How can a small protein grip a surface that mixes charged, polar and greasy groups? This site on 6-carboxy-5,6,7,8-tetrahydropterin synthase from Belnapia combines strands rich in small residues with loops bearing tyrosine, methionine, histidine and charged side chains. A binder must fit that uneven shape and compensate for the water it strips from polar groups.

Target sequence: MMTIWAECTVSAAHRFADYDMHGHTYIVRVSIREAEDGFLNAETFRDELLRIRRGVDHRCLNDVLETPTMEELARWFARELRKERYDVTEVQISRPEGLGCRLVLAG

Starting minibinder, 94 residues: MRLKFTKKEKKKVEKKFKESKEEIKRQLENDELTELELVALVAQLYHYYYIFLSKEKQKIFDEAYELIREIPSGEATDEEVNKIKRLLLEAVSN

Structure prediction before any mutation:
């Protein structure tokens, strides 16, 4: 079984308290499983990831996510890519400050 | 989606905008303002302060808002950033 991955950067703002608007850079890595009867081109997948990231890139995460966390951002990417019929196996979100999360999805 | 405020909250937010306006202008005039800091400022203006802008200034802000949403992260040119800064500065200035 083959998985491929692509990576993008998201710069987005969020708030947890009133008047407290902070920005973070997120490194988003998504892994997908290749269907046996299909070919997945990594560059095509990356282009789709870049298109989908526009839903959160340069935006306020509070407008898009139920809770503006890395965990919910990972779930958002998984959902959006699954709408495009990708078999997502993992979403990793990291920040350059040295922390992150990993959403592992069972097939 | 901008935040909705009660009447009491609206007075409080308007006071906060007036107190913050000169700092916002100073940040927008800073040649070293990062893309991330610019994104945070746009979100702050959009969510908290937009309603206190005149209709004319709101149109100017809307142009900046659309421009920043179209630029891929990490790929903004200096010209794009400077245009957004100029629009935002005009939108918050009297």
């Amino acid at each position: 079984m083959m998985t491929i991955w692509a990576e993008c950067t998201v710069s987005a703002a969020h708030r947890f308290a009133d008047y407290d608007m902070h920005g973070h850079t997120y490194i988003v890595r998504v892994s997908i499983r290749e269907a046996e009867d299909g070919f997945l081109n990594a560059e095509t997948f990356r282009d789709e990831l870049l298109r989908i990231r526009r839903g959160v890139d340069h935006r306020c995460l509070n407008d898009v996510l139920e809770t503006p966390t890395m965990e919910e951002l990972a779930r958002w990417f998984a959902r959006e890519l699954r709408k495009e019929r990708y078999d997502v196996t993992e979403v990793q979100i990291s920040r350059p400050e040295g922390l992150g999360c990993r959403l592992v999805l069972a097939g | 989606m901008r935040l909705k405020f009660t009447k009491k909250e609206k007075k409080k937010v308007e006071k906060k905008f007036k107190e913050s306006k000169e700092e916002i202008k100073r940040q927008l005039e800073n040649d070293e303002l990062t893309e991330l800091e610019l994104v945070a400022l746009v979100a702050q203006l959009y969510h908290y302060y937009y309603i206190f802008l005149s209709k004319e200034k709101q149109k100017i802000f809307d142009e900046a808002y659309e421009l920043i949403r179209e630029i891929p992260s990490g790929e903004a040119t200096d010209e794009e950033v400077n245009k957004i800064k100029r629009l935002l500065l005009e939108a918050v200035s009297n």

Every structure and binding outcome here is computed, not measured. Each mutant carries one replacement in the binder and is compared with the template, the best design so far.

## R69->N

Binder R69, in helix 3, lies against target R59 despite their shared positive charge. What happens with a neutral asparagine?

Predicted affinity decreases, and the template stays. The mutant cannot be placed reliably on the target, so contacts offer no explanation, though arginine's packing may outweigh the repulsion.

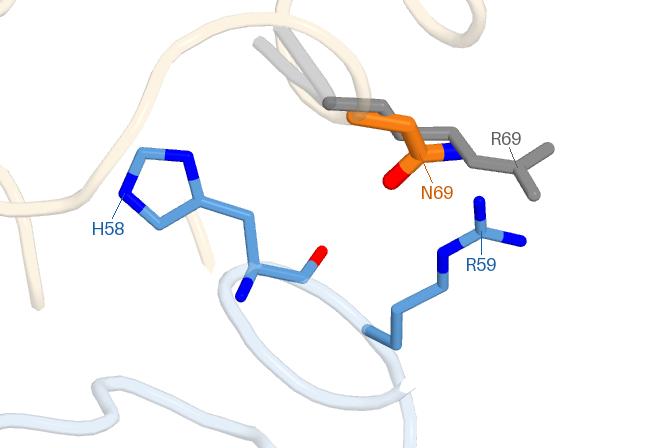
R69->N near target H58 and R59, with the old side chain gray, the new one orange and target residues blue. Each close-up shows one of several predicted models, with close polar atoms joined by dashes; the description keeps to bonds found in a majority of the models.

## L3->K

Binder L3, in a loop, rests on target R15. How does lysine fare there?

The mutant scores about level with the template and is not kept. K3 forms a salt bridge with target D18, and binder Y48 and S73 gain hydrogen bonds. These gains may merely offset the lost leucine packing.

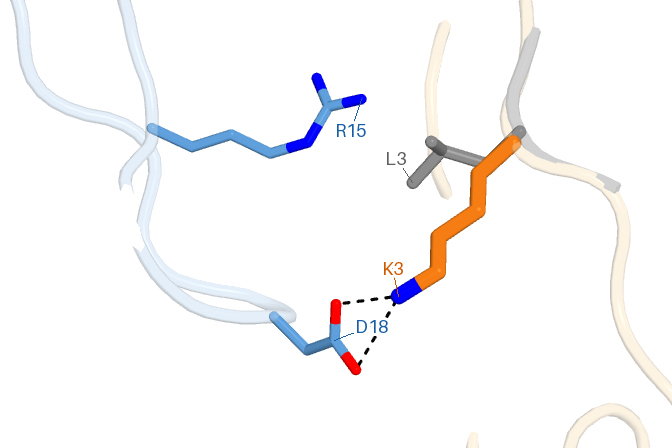
L3->K beside target R15 and D18.

## K12->R

Binder K12, in helix 1, only grazes target Y19. Does arginine make a difference?

The replacement is predicted to be harmless but brings no gain, so the template stands. R12 finds no lasting partner, which suggests a position at the edge of the interface.

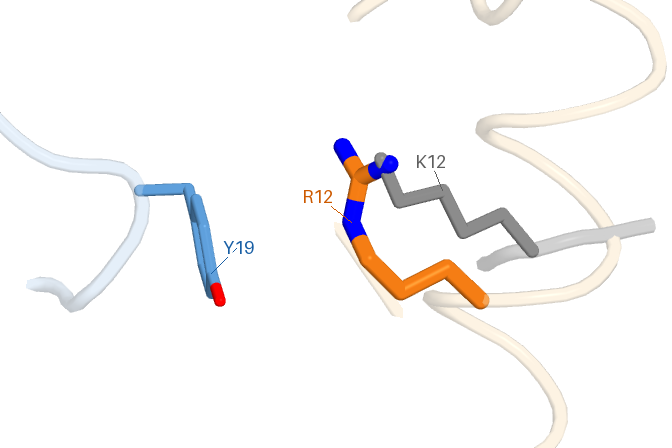
K12->R with target Y19.

## L36->A

Binder L36, in helix 2, sits against the target's strand residues S11, G23 and H24. What follows from trimming it to alanine?

Predicted affinity increases greatly, and this mutant becomes the template. A36 still touches target G23 and H24. Binder I71 loses its packing on target H58, but binder E35, A40 and S73 gain contacts with target S11, M21 and D57, respectively. The small side chain probably lets the helix settle closer to the strands.

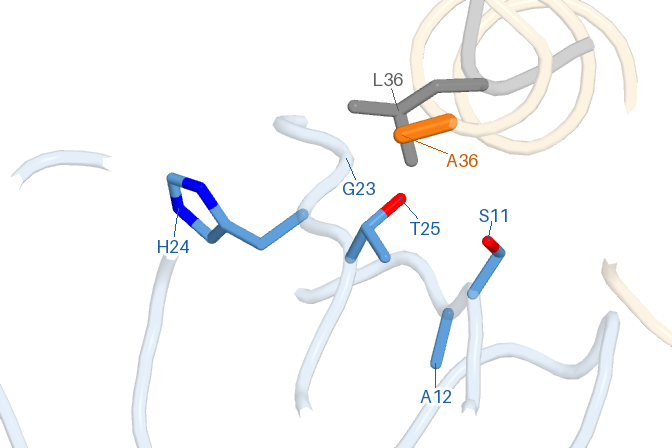
L36->A facing target S11, A12, G23, H24 and T25.

## I71->M

Binder I71, in a loop, hydrogen-bonds through its backbone to target H58. What does methionine change?

Predicted affinity holds about steady, and the template is retained. M71 keeps the bond and packs against target H58, while binder S73 loses its bond to that histidine and binder E75 its salt bridge with target R53. The changes may cancel.

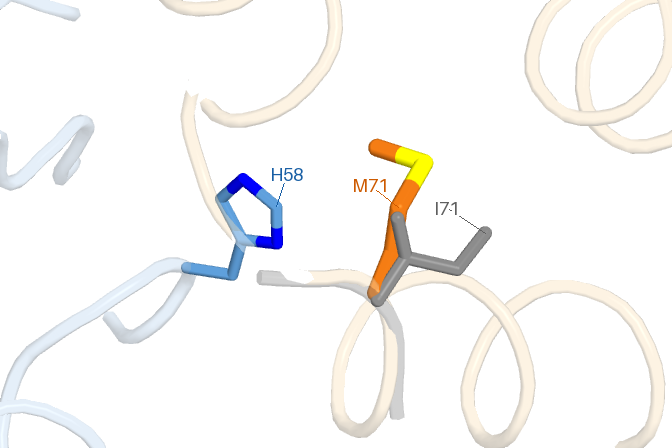
I71->M next to target H58.

## E70->Q

Binder E70, in helix 3, brushes target R54. Does removing its charge matter?

The modelled interface is about as good as before, so the template stays. Q70 hydrogen-bonds to target R54 through its backbone. A negative charge seems dispensable here.

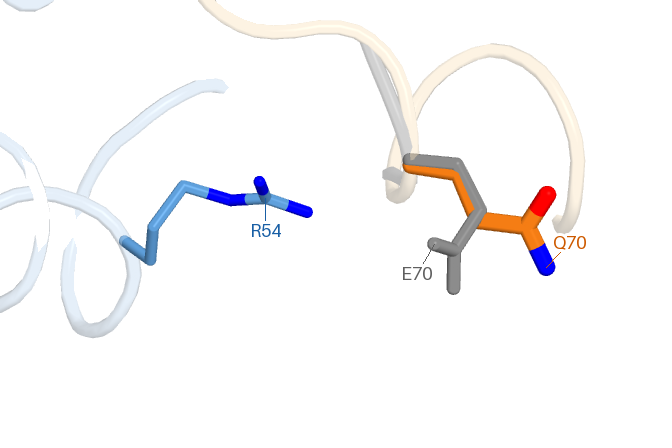
E70->Q near target R54.

## Y48->N

Binder Y48, in helix 2, lies across target R15, D18 and Y19 and hydrogen-bonds to the Y19 backbone. How does the much smaller asparagine compare?

It scores about the same and is not carried forward. N48 preserves the hydrogen bond. Binder L3 and F5 now touch target Y19 in place of binder K16, and the backbone of binder M1 bonds to target D63. Together these may make up for the missing ring.

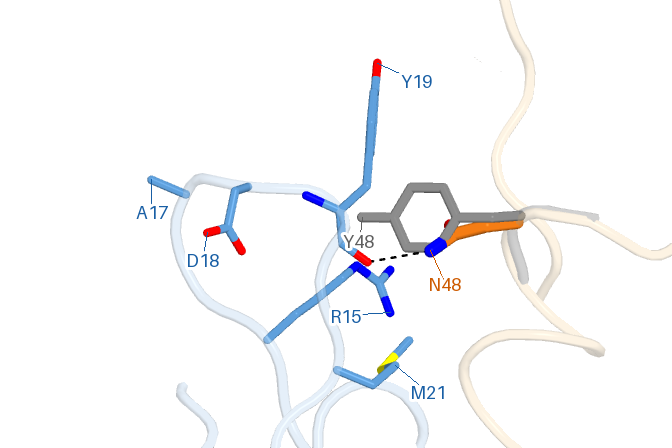
Y48->N among target R15, D18, Y19 and M21.

## E70->K

Binder E70 makes only glancing contact with target R54. What if its charge is reversed?

The replacement is computed to be strongly unfavorable and is dropped. No dependable binding pose emerges. Since glutamine is tolerated, repulsion from target R54 is a likelier cause than loss of the acid.

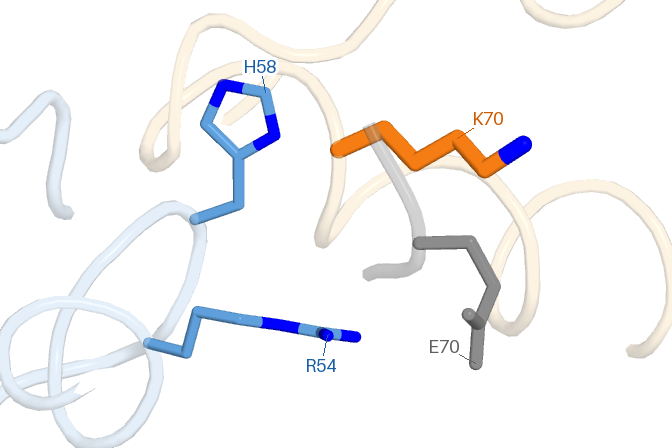
E70->K laid onto the earlier design's pose, near target R54 and H58.

## R69->P

Binder R69 leans on the like-charged target R59. How does proline do in its place?

This mutant scores below the template and is set aside. P69 only skims target H58. Proline may strain helix 3, but the similar result with asparagine suggests that arginine's own contact is useful.

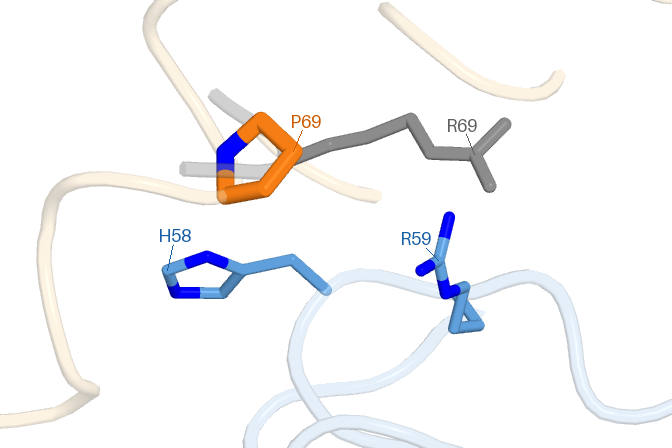
R69->P beside target H58 and R59.

## Y48->L

Binder Y48 covers target R15, D18 and Y19 and bonds to the Y19 backbone. What does a purely nonpolar leucine do?

The modelled interface deteriorates, so tyrosine stays. L48 touches only target Y19, without a hydrogen bond. Binder F5 and V39 gain contacts, while K16 loses one. Given that asparagine is tolerated, hydrogen bonding appears to matter more here than bulk.

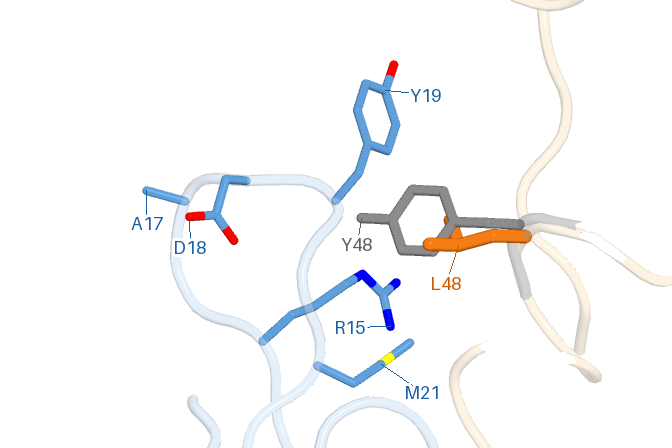
Y48->L among target R15, D18, Y19 and M21.

## S73->A

Binder S73, in a loop, touches target T9 and hydrogen-bonds through its side chain to target S11, D57 and H58. What happens without its hydroxyl?

Predicted affinity decreases sharply, and serine is retained. A73 keeps the backbone bonds to target R53 and D57 and rests against D57, but the side-chain bonds vanish. The hydroxyl probably anchors this loop to both a strand and a loop of the target.

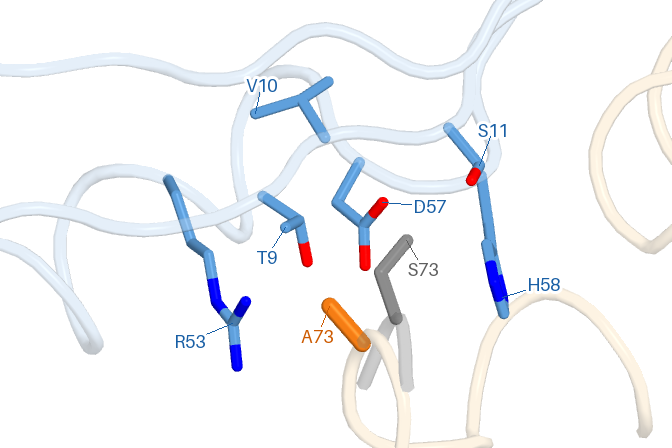
S73->A with target T9, S11, R53, D57 and H58.

## Q44->L

Binder Q44, in helix 2, contacts target M21. How does leucine, similar in size but nonpolar, compare?

The replacement is predicted to be helpful and joins A36 in the new template. L44 reaches both M21 and Y19 of the target, and binder Y49 also meets that tyrosine. A hydrocarbon likely suits this greasy patch better than an amide.

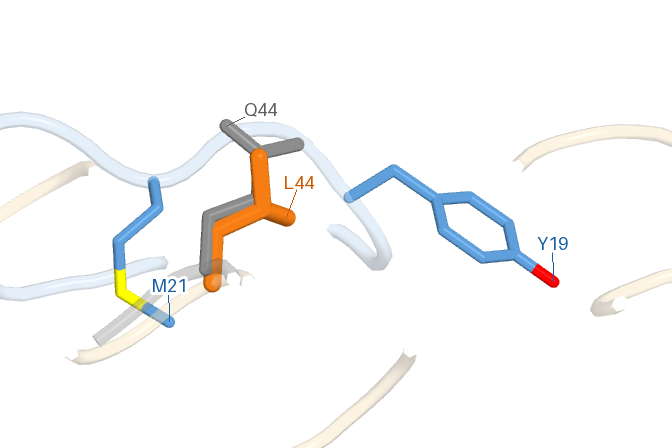
Q44->L facing target Y19 and M21.

## A36->E

Binder A36 nestles against target G23 and H24. What does glutamate bring?

The mutant scores below the template and is not kept. E36 holds those contacts and adds a hydrogen bond to target T25, but binder L44 loses target M21. Extra bulk, or a partly buried charge, may cost more than the bond returns.

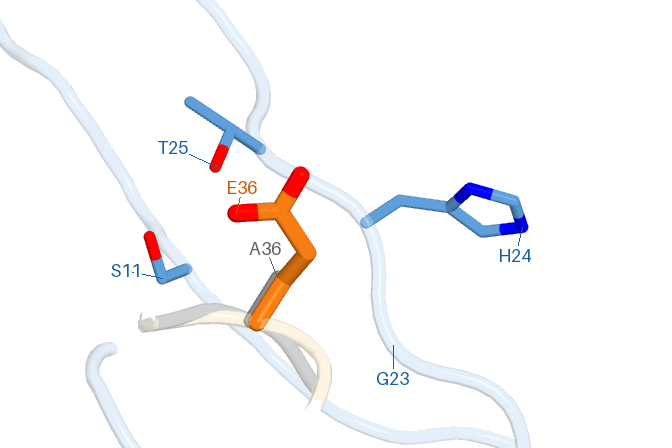
A36->E with target S11, G23, H24 and T25.

## E70->K with L44 present

In the current template, binder E70 forms a salt bridge with target R54. How does lysine fare in this setting?

It is predicted to be very harmful, and glutamate stays. Once again the mutant has no trustworthy placement, consistent with repulsion between the lysine and target R54.

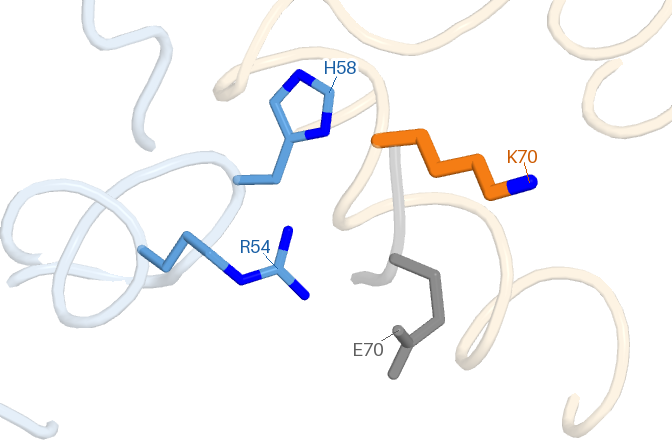
E70->K superimposed on the earlier design's pose, with target R54 and H58.

## A36->N

Binder A36 offers target G23 and H24 just a methyl side chain. What about asparagine, polar but uncharged?

Predicted affinity decreases, leaving the template as it is. N36 keeps the packing and bonds to target S11 and T25, but binder S73 loses a bond to target S11 and binder L44 leaves target M21. Leucine, glutamate and asparagine all trail alanine, which points to size as the shared problem.

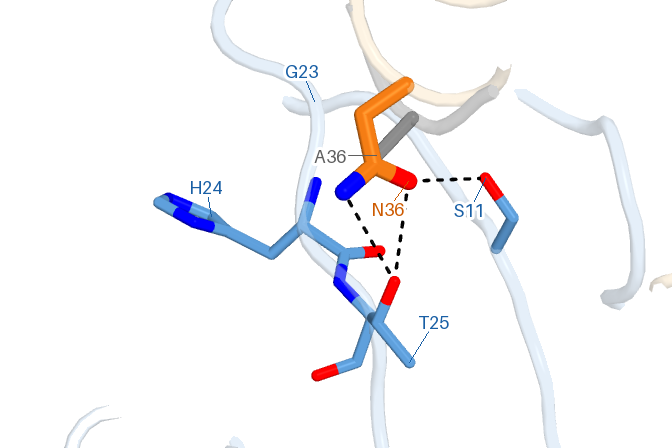
A36->N with target S11, G23, H24 and T25.

## S73->P

Binder S73 touches target T9 and bonds to target S11, D57 and H58. What does a rigid proline do to this loop?

The replacement is computed to be unfavorable and is discarded. P73 instead lies against target R53 and R54, with a backbone bond to R53. Binder I71 loses its bond to target H58, and binder E75 its salt bridge. As with alanine, the missing hydroxyl is a likely cause.

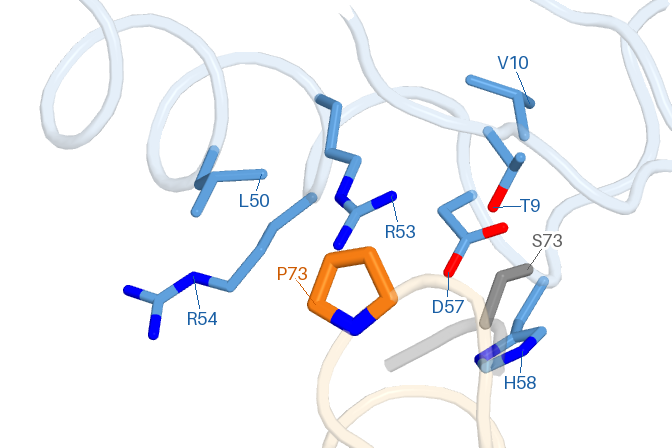
S73->P near target T9, R53, R54, D57 and H58.

## A40->T

Binder A40, in helix 2, rests on target M21 and H22. How does the branched, polar threonine compare?

The modelled interface deteriorates, so alanine remains. T40 keeps both contacts and bonds to the backbone of target G23. Although binder K12 and Y48 find new partners, binder A36 loses target G23, L44 loses target Y19, and Y48 loses its bond to target R15. The added bulk may shift the helix.

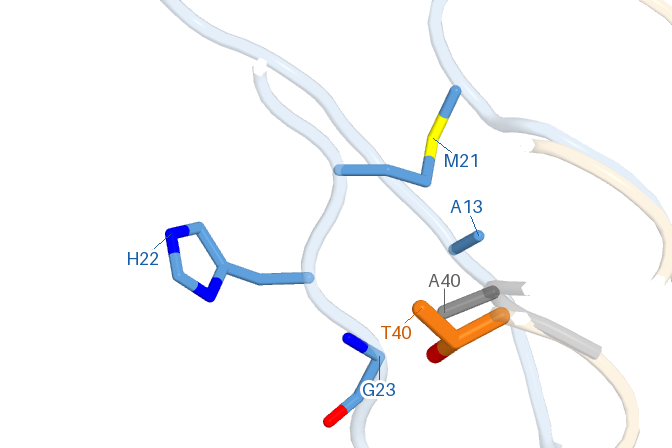
A40->T facing target A13, M21, H22 and G23.

## I68->N

Binder I68, in helix 3, lies against target H58 and bonds to it through its own backbone. What happens with asparagine?

Predicted affinity increases, making this mutant the template. N68 keeps both interactions and adds hydrogen bonds to the side chain and backbone of target H58, which probably explains the gain. The backbones of binder R69 and I71 now bond to target R54, while I71 gives up its bond to target H58 and binder Y48 its bond to target Y19.

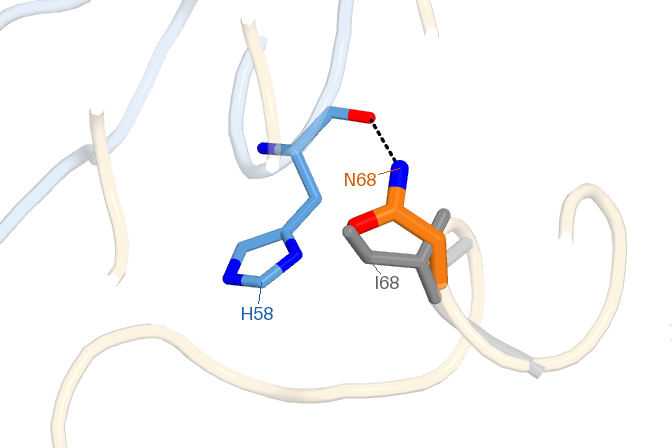
I68->N beside target H58.

## E35->N

Binder E35, in helix 2, touches target S11 and H58 and hydrogen-bonds to that histidine. How does the shorter, neutral asparagine do?

This mutant scores far below the template and is rejected. N35 has no stable contact with the target. Binder H47 gains packing, but Y49 loses target Y19, and Y48 trades its bonds to target R15 and D18 for one to the Y19 backbone. Glutamate's reach, its charge or both seem necessary.

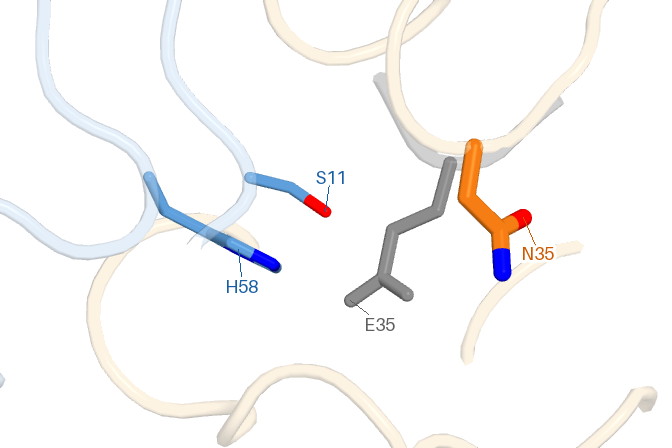
E35->N with target S11 and H58.

## What this target wants

The best design carries L36->A, Q44->L and I68->N. Its interface is modelled with confidence, and its predicted binding is far better than that of the start.

Final sequence: MRLKFTKKEKKKVEKKFKESKEEIKRQLENDELTEAELVALVALLYHYYYIFLSKEKQKIFDEAYELNREIPSGEATDEEVNKIKRLLLEAVSN

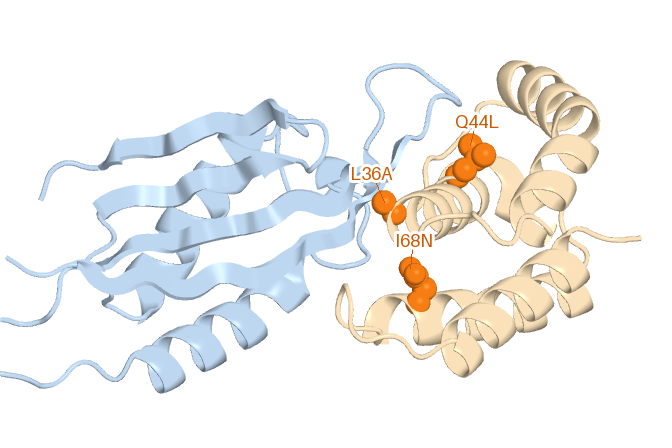
The whole final complex, with the target pale blue, the binder pale orange and the changed side chains A36, L44 and N68 as orange spheres.

Along binder helix 2, the predictions favor alanine at positions 36 and 40, facing the target's strands, and nonpolar leucine at 44, against target Y19 and M21. Binder position 48 does best with a side chain that can hydrogen-bond. Around target H58 and S11, the predictions favor well-placed polar groups on the binder: glutamate at 35, asparagine at 68 and serine at 73. Arginine is the best of the residues tried at binder position 69, while the replacements at 3, 12 and 71 matter little.

The predictions argue against a positive charge at binder position 70, proline at 69 or 73, and loss of the S73 hydroxyl or the E35 carboxylate. They also disfavor extra bulk at 36 and 40, even when it brings a new hydrogen bond.